# Side-chain swaps in a minibinder against arsenate reductase

The target is arsenate reductase (glutaredoxin) from Bacteroidota.

Target sequence: MKIYHNPRCRKSRETLQILLDNNIEVDIVEYLKHPLTKKEIKNILKLLGISAKELVRKGEKLFKNLYKGQDFSEEEYVNILFLHPILIERPIVVKYNRAVLGRPPINVLALLDGK

Starting binder: SGAEAQAAADEARQIRLQKEAVRLLRDLLRRDDPQVDAIVARIQEIVQDEDLPHEEFVRRMQEVLAAIRAVRAQ

In silico complex, binder last:
Amino acid sequence: MKIYHNPRCRKSRETLQILLDNNIEVDIVEYLKHPLTKKEIKNILKLLGISAKELVRKGEKLFKNLYKGQDFSEEEYVNILFLHPILIERPIVVKYNRAVLGRPPINVLALLDGK
Amino acid sequence: SGAEAQAAADEARQIRLQKEAVRLLRDLLRRDDPQVDAIVARIQEIVQDEDLPHEEFVRRMQEVLAAIRAVRAQ
Repeated sequence: MKIYHNPRCRKSRETLQILLDNNIEVDIVEYLKHPLTKKEIKNILKLLGISAKELVRKGEKLFKNLYKGQDFSEEEYVNILFLHPILIERPIVVKYNRAVLGRPPINVLALLDGK
Repeated sequence: SGAEAQAAADEARQIRLQKEAVRLLRDLLRRDDPQVDAIVARIQEIVQDEDLPHEEFVRRMQEVLAAIRAVRAQ
């Protein structure tokens, strides 16, 4: 199981702790230190079943400063997420071909049901 | 205060440099181009470095802007 993790984010830490408490072997990806490719971002969006626009943290000062009052195509939102990893909503947990946002952190329990 | 005014001016200049980089990159980001990917990585390093002094931020961003313009001219 993989977590796209920001250690400074409480929900990211809480989600990781739920996985660890359930004895899950977790591959921790700190996407702010090891930036994602556009292909990885597109795959995450596919597994989450959401648009790139929905994954953008529009409340961030960076988004407001650079993009306020604008709207973009799906491809352009993917490019925004690629250029600015801090704008990616987190945490994201991936199990094989399924993914959830850990917001709230208990959403990760849906991946633990075995199927 | 004068220190607060200078900090605000510094932040505004950093935002303007980032806006210009984004504007110039917009069409380039449609490509799958290693030169563009390298520029993106450079921007991420500059923006994510919380300890980077303002003058060094400006210098490195100006180098990035020059690199973007060179790619656009191809």

None of these binders has been made or tested, so every structure and binding effect below is a prediction.

## 1. V40I/E50S

The starting binder is our first reference, the design to beat. Its V40, in helix 2, rests against target F82 and L83, while loop residue E50 forms a salt bridge with target R8. Computationally, this candidate binds far less favorably than the reference.

I40 keeps both partners, but S50 holds nothing, and the binder shifts, losing contacts with target K61 and N65. Isoleucine's extra carbon may crowd a snug site, though the paired swap prevents a firm assignment.

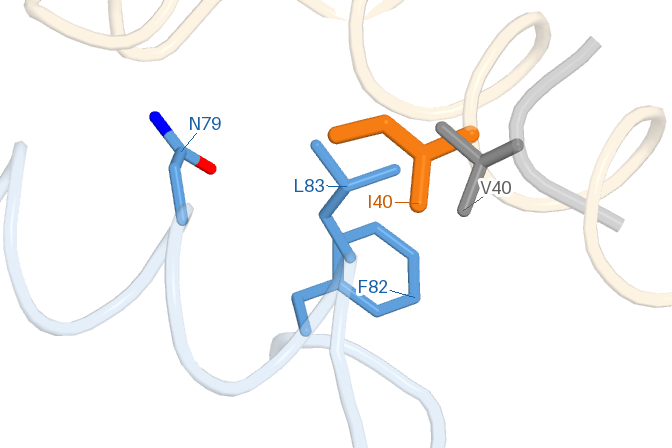
V40I beside target N79, F82 and L83, with the old side chain gray, the new one orange and target residues blue. Dashes in these pictures mark polar contacts in a single prediction; some don't hold up in repeat predictions, and the text doesn't count them.

## 2. L25V/R26N

In binder helix 1, L25 touches target L83 and R26 pairs with target E76. Checked in silico, L25V/R26N looks like a wash, so the reference stays.

V25 still reaches target L83, now joined by binder L29, while N26 only grazes target N79. The salt bridge and backbone hydrogen bonds to target K38 and N79 disappear. Retained hydrophobic contact may matter more here than those polar links.

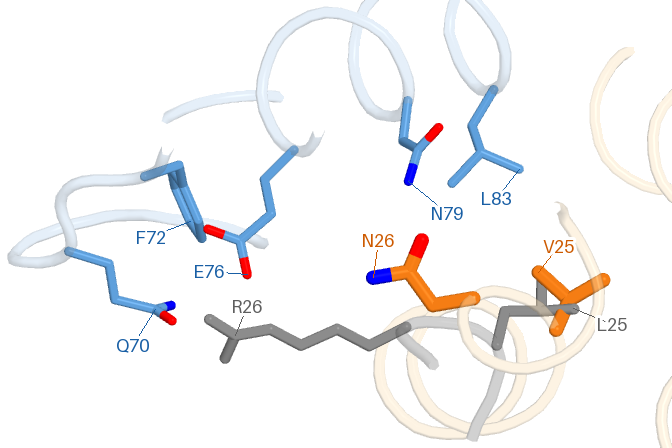
L25V/R26N with target Q70, F72, E76, N79 and L83.

## 3. R31G/V40L

Binder loop residue R31 makes a backbone hydrogen bond to target K38, and V40 sits against target F82 and L83. Should these swaps be made, recognition of the target is predicted to deteriorate sharply.

No reliable binding arrangement emerges, leaving no contacts to interpret. Glycine could loosen the loop, and leucine could be too large at position 40, as suspected for isoleucine.

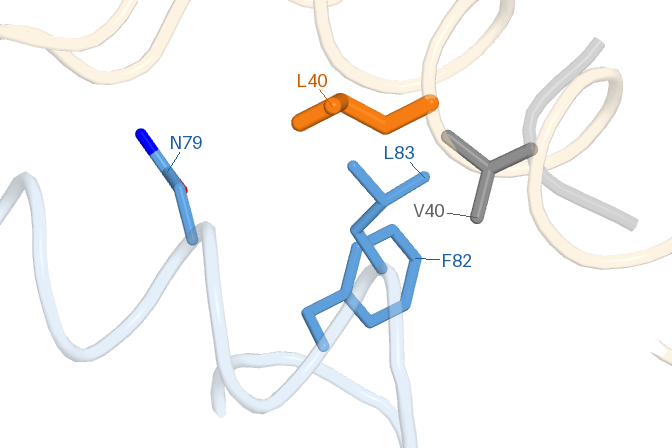
V40L with target N79, F82 and L83.

## 4. R31Y

This candidate changes only binder R31, whose backbone bonds to target K38. In the calculations, R31Y binds comparably to the reference and is not kept.

Y31 makes the same hydrogen bond. Because that interaction uses the main chain, it probably has little need for arginine's charge.

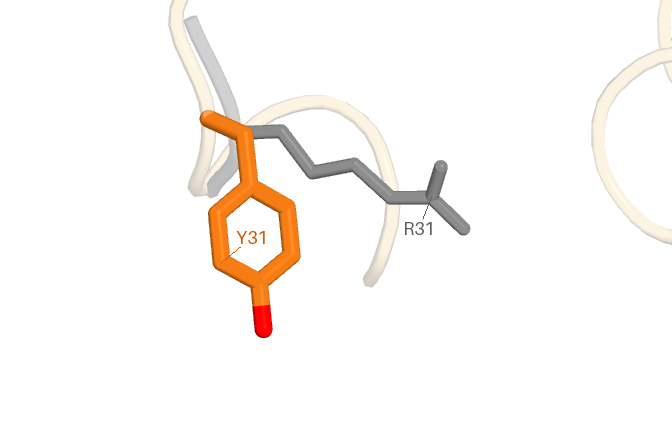
R31Y, with no target residue close enough to draw.

## 5. E11S/R26M

Both swaps replace salt-bridging residues in binder helix 1: E11 pairs with target K61, and R26 with target E76. On a computational check, the candidate comes out about even with the reference.

S11 has no stable partner, but M26 lies against target E76 and N79, and binder R30 picks up target E75. Some neighboring contacts fade. Neither salt bridge seems essential, perhaps because exposed charges are already well satisfied by water.

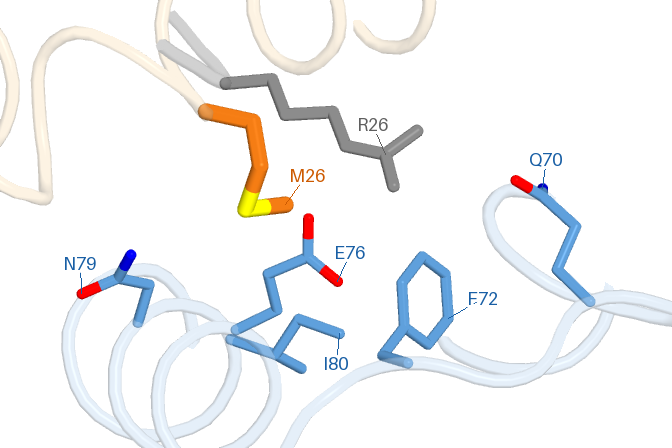
R26M with target Q70, F72, E76, N79 and I80.

## 6. Q48M/E50W

Binder Q48, in helix 2, only brushes target L32 and P85, while E50 pairs with target R8. With Q48M/E50W, recognition is expected to become much worse.

M48 settles against target L32 and W50 against target R8, but binder L29 and R31 lose backbone bonds to target N79 and K38, respectively. Accommodating bulk at one end of the interface may strain the other.

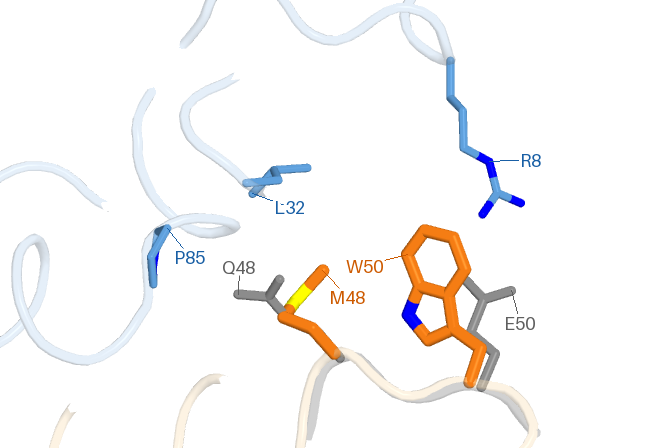
Q48M/E50W with target R8, L32 and P85.

## 7. E50Y

Here binder E50, the partner of target R8, is swapped alone. Computed binding for E50Y is comparable to the reference, which remains the starting design.

Y50 finds no lasting contact, so this salt bridge appears dispensable. That makes V40I the likelier problem in candidate 1, although serine and tyrosine need not behave alike in a loop.

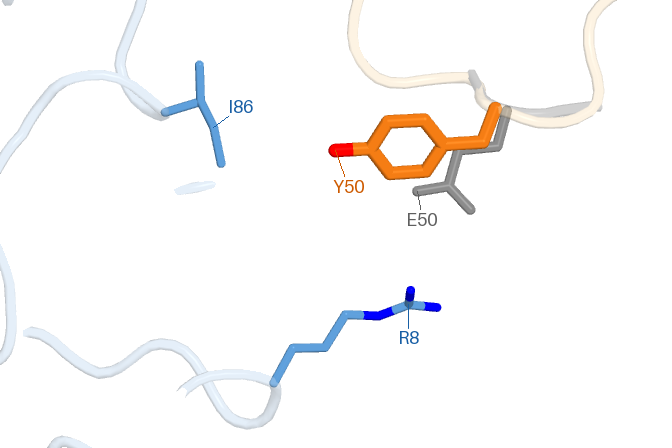
E50Y with target R8 and I86.

## 8. E11V/R26K

Binder E11 and R26, paired with target K61 and E76 respectively, change again. Checked in silico, E11V/R26K looks like a major downgrade.

V11 has no persistent contact, K26 hardly reaches target E76, and binder L29 loses its backbone bond to target N79. Candidate 5 tolerates similar losses, so these alone don't explain the drop. Valine's poor helix preference might contribute, as might the absence of methionine's replacement contacts.

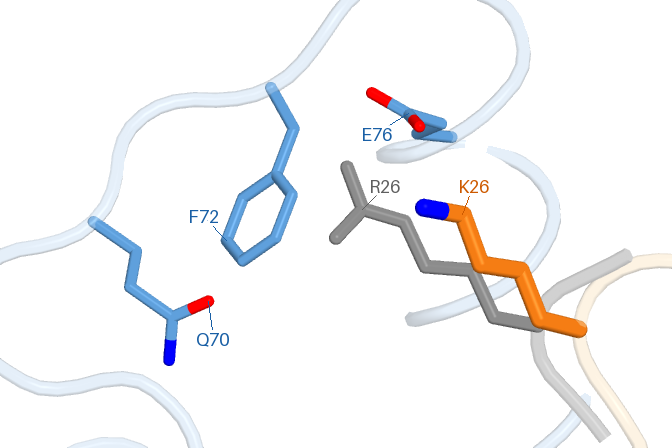
R26K with target Q70, F72 and E76.

## 9. I15S/R30H

In binder helix 1, I15 leans on target N65 and R30 forms a salt bridge with target E76. Should both be swapped, modelled recognition falls steeply.

The prediction cannot place the binder with confidence. Serine gives up nonpolar surface, and histidine is shorter than arginine and mostly uncharged, so either could weaken the helix's hold.

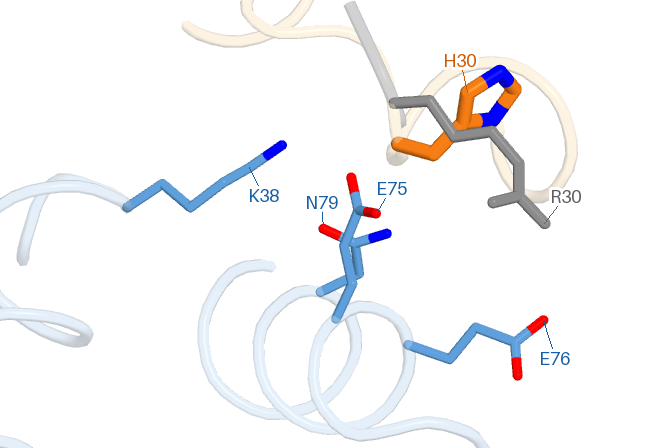
R30H with target K38, E75, E76 and N79.

## 10. K19L/R31Q

Binder K19, in helix 1, lies against target L66, and R31 supplies its backbone bond to target K38. Computationally, K19L/R31Q binds much less well than the reference.

L19 still meets target L66, while Q31 only skims target K38. Such modest contact changes don't readily explain the result. Since position 31 tolerates tyrosine, losing lysine at 19 is a plausible but unproven cause.

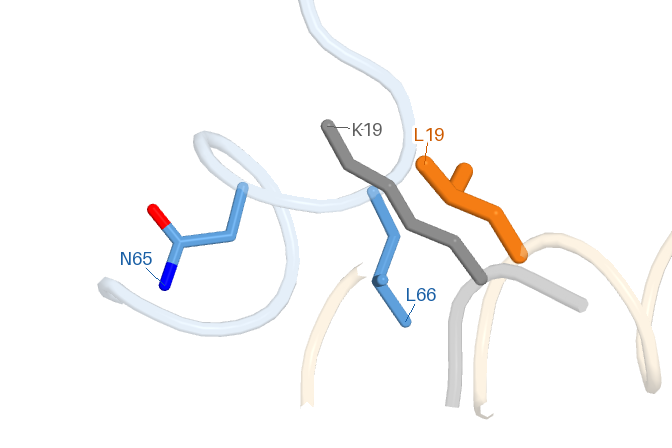
K19L with target N65 and L66.

## 11. L29Q/Q44I

Binder L29, in helix 1, nestles against target N79 and F82, with backbone bonds to target K38 and N79. Binder Q44, in helix 2, touches target P35 and P85 and hydrogen-bonds to the backbone of target F82. In silico, this pair looks like a large step down.

Q29 loses target F82 and the bond to N79. I44 keeps the prolines and adds target L83, but its side chain cannot hydrogen-bond. Other contacts rearrange too. Both swaps probably mismatch their surroundings, one adding polarity beside an aromatic ring and the other removing a donor.

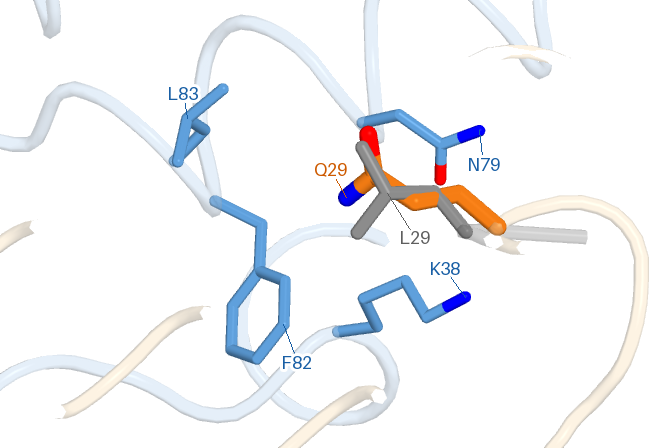
L29Q with target K38, N79, F82 and L83.

## 12. I43Y

Binder I43, in helix 2, contacts target L83. Should I43Y be made, recognition is predicted to improve, and this candidate becomes the reference.

Y43 keeps target L83 and extends to H84, while binder V22 also gains target L83. The longer aromatic side chain likely covers more of this patch without displacing its neighbors.

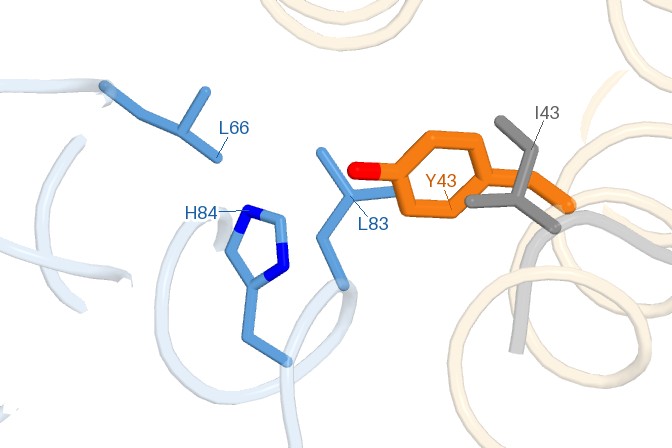
I43Y with target L66, L83 and H84.

## 13. E11Y/K19Y

With Y43 in place, tyrosines replace binder E11, which pairs with target K61, and K19, which touches target L66. Calculated binding is far less favorable than for the reference.

Y11 lies along target K61 and hydrogen-bonds to target N65, and Y19 retains target L66. These contacts offer no clear explanation, though K19 is again replaced in a candidate that fares badly.

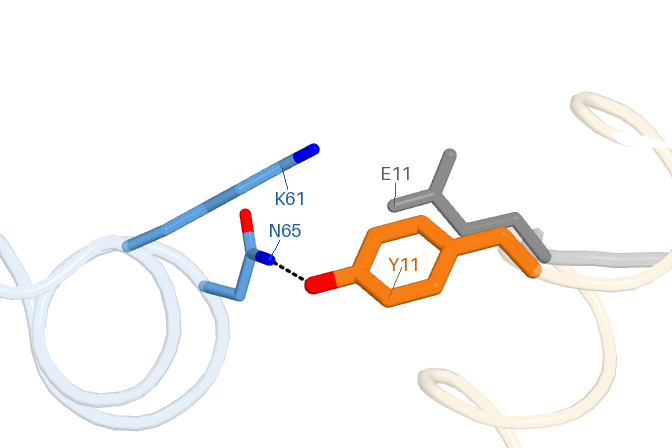
E11Y with target K61 and N65.

## 14. I15A/V22K

In binder helix 1, I15 meets target N65 and V22 sits against target Y67 and L83. Checked computationally, I15A/V22K looks like a severe downgrade.

A15 loses touch, K22 moves to target H84, and the binder shifts, breaking links to target K38 and K61. A charge probably suits valine's hydrophobic site poorly, and shrinking position 15 may remove further support.

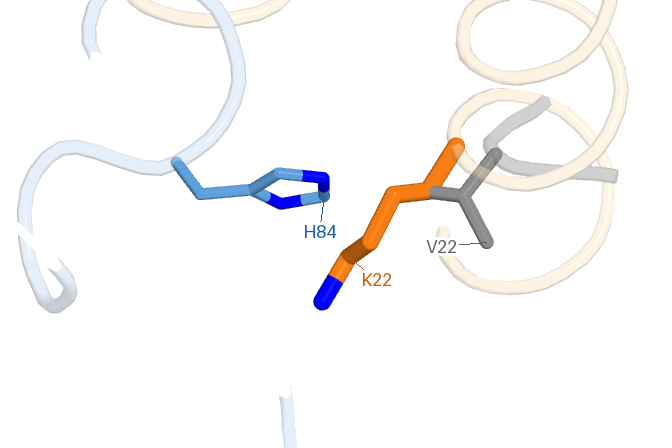
V22K with target H84, the old binder overlaid on the new pose.

## 15. Q18M/R30F

In the current reference, these helix 1 positions make only glancing contact: Q18 with target L62 and L66, and R30 with target N79. With Q18M/R30F, recognition is expected to improve, and both swaps carry forward.

M18 rests on target L62, and F30 lies across target E75 and E76. Binder R26 gains target F72, while Y43 and Q48 hydrogen-bond to target H84 and the target L32 backbone, respectively. Fuller nonpolar contact may be the benefit, since even glutamates offer methylene groups to a ring, but neither swap can be credited alone.

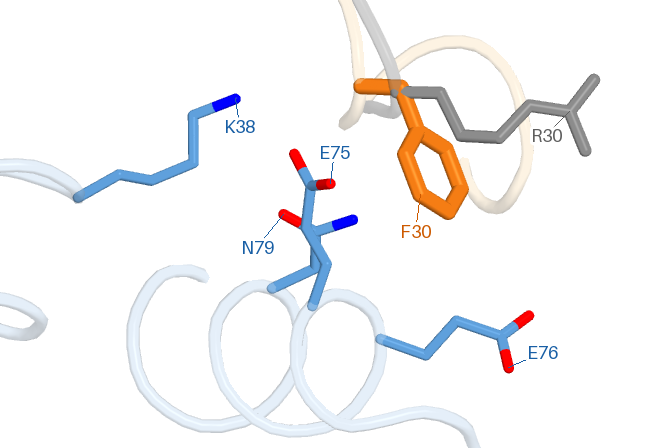
R30F with target K38, E75, E76 and N79.

## 16. M18Y/K19L

Binder M18 and K19 touch target L62 and L66, respectively. Computationally, M18Y/K19L binds far worse than the reference.

Both new residues keep those partners, yet binder E11, I15 and L25 lose target K61, N65 and L83, respectively. A rigid ring may seat helix 1 less well than flexible methionine, and K19L remains a suspect too.

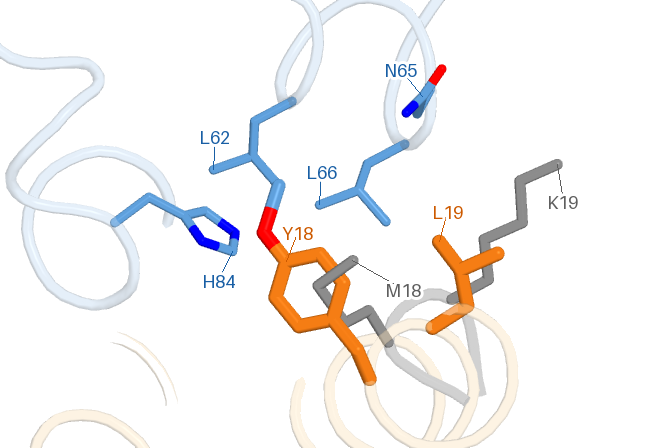
M18Y/K19L with target L62, N65, L66 and H84.

## 17. Y43I/Q44R

Binder Y43 contacts target L83 and hydrogen-bonds to H84, while binder Q44 touches target P35 and bonds to the target F82 backbone. Checked in silico, Y43I/Q44R looks like an upgrade and becomes the reference.

The restored I43 touches only target L83. R44 keeps glutamine's contacts and adds target P85, although binder M18 loses target L62 and L29 loses target F82. Arginine plausibly fits because its long stem can lie along prolines while its tip donates a hydrogen bond, but it is never tried alone.

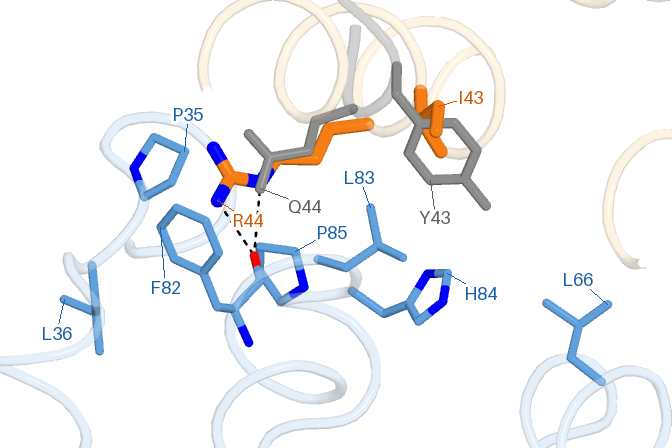
Y43I/Q44R with target P35, L36, L66, F82, L83, H84 and P85.

## What the predictions favor

Candidate 17 is the best overall. It differs from the start by Q18M/R30F/Q44R and is predicted to bind far better, with a confidently modelled interface.

Final binder: SGAEAQAAADEARQIRLMKEAVRLLRDLLFRDDPQVDAIVARIREIVQDEDLPHEEFVRRMQEVLAAIRAVRAQ

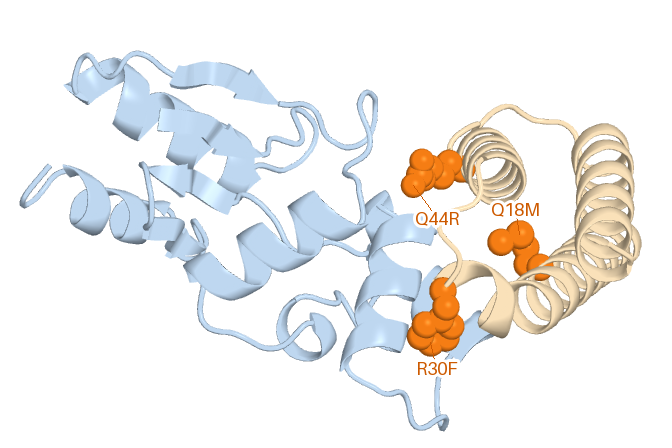
The final complex, with the target pale blue, the binder pale orange and side chains that differ from the start as orange spheres.

The predictions favor a hydrophobic center, with binder V22 on target Y67, L29 on target N79, and L25, V40 and I43 around target F82 and L83. Binder position 25 accepts valine and 43 accepts tyrosine. At 44, they favor a long hydrogen-bond donor that reaches the target F82 backbone beside P35 and P85. Along helix 1, the preferred combination has isoleucine at 15 against target N65, methionine at 18 near target L62 and L66, and phenylalanine at 30 across target E75 and E76.

The salt bridges from binder E11, R26 and E50 persist but look replaceable, depending on the substitute, and position 31 contributes through its backbone. The swaps to avoid, all inferred from paired changes, are those that enlarge V40, shrink I15, put a charge at 22, make 29 polar, remove the donor at 44 or replace K19, even though contacts don't explain that lysine's apparent value.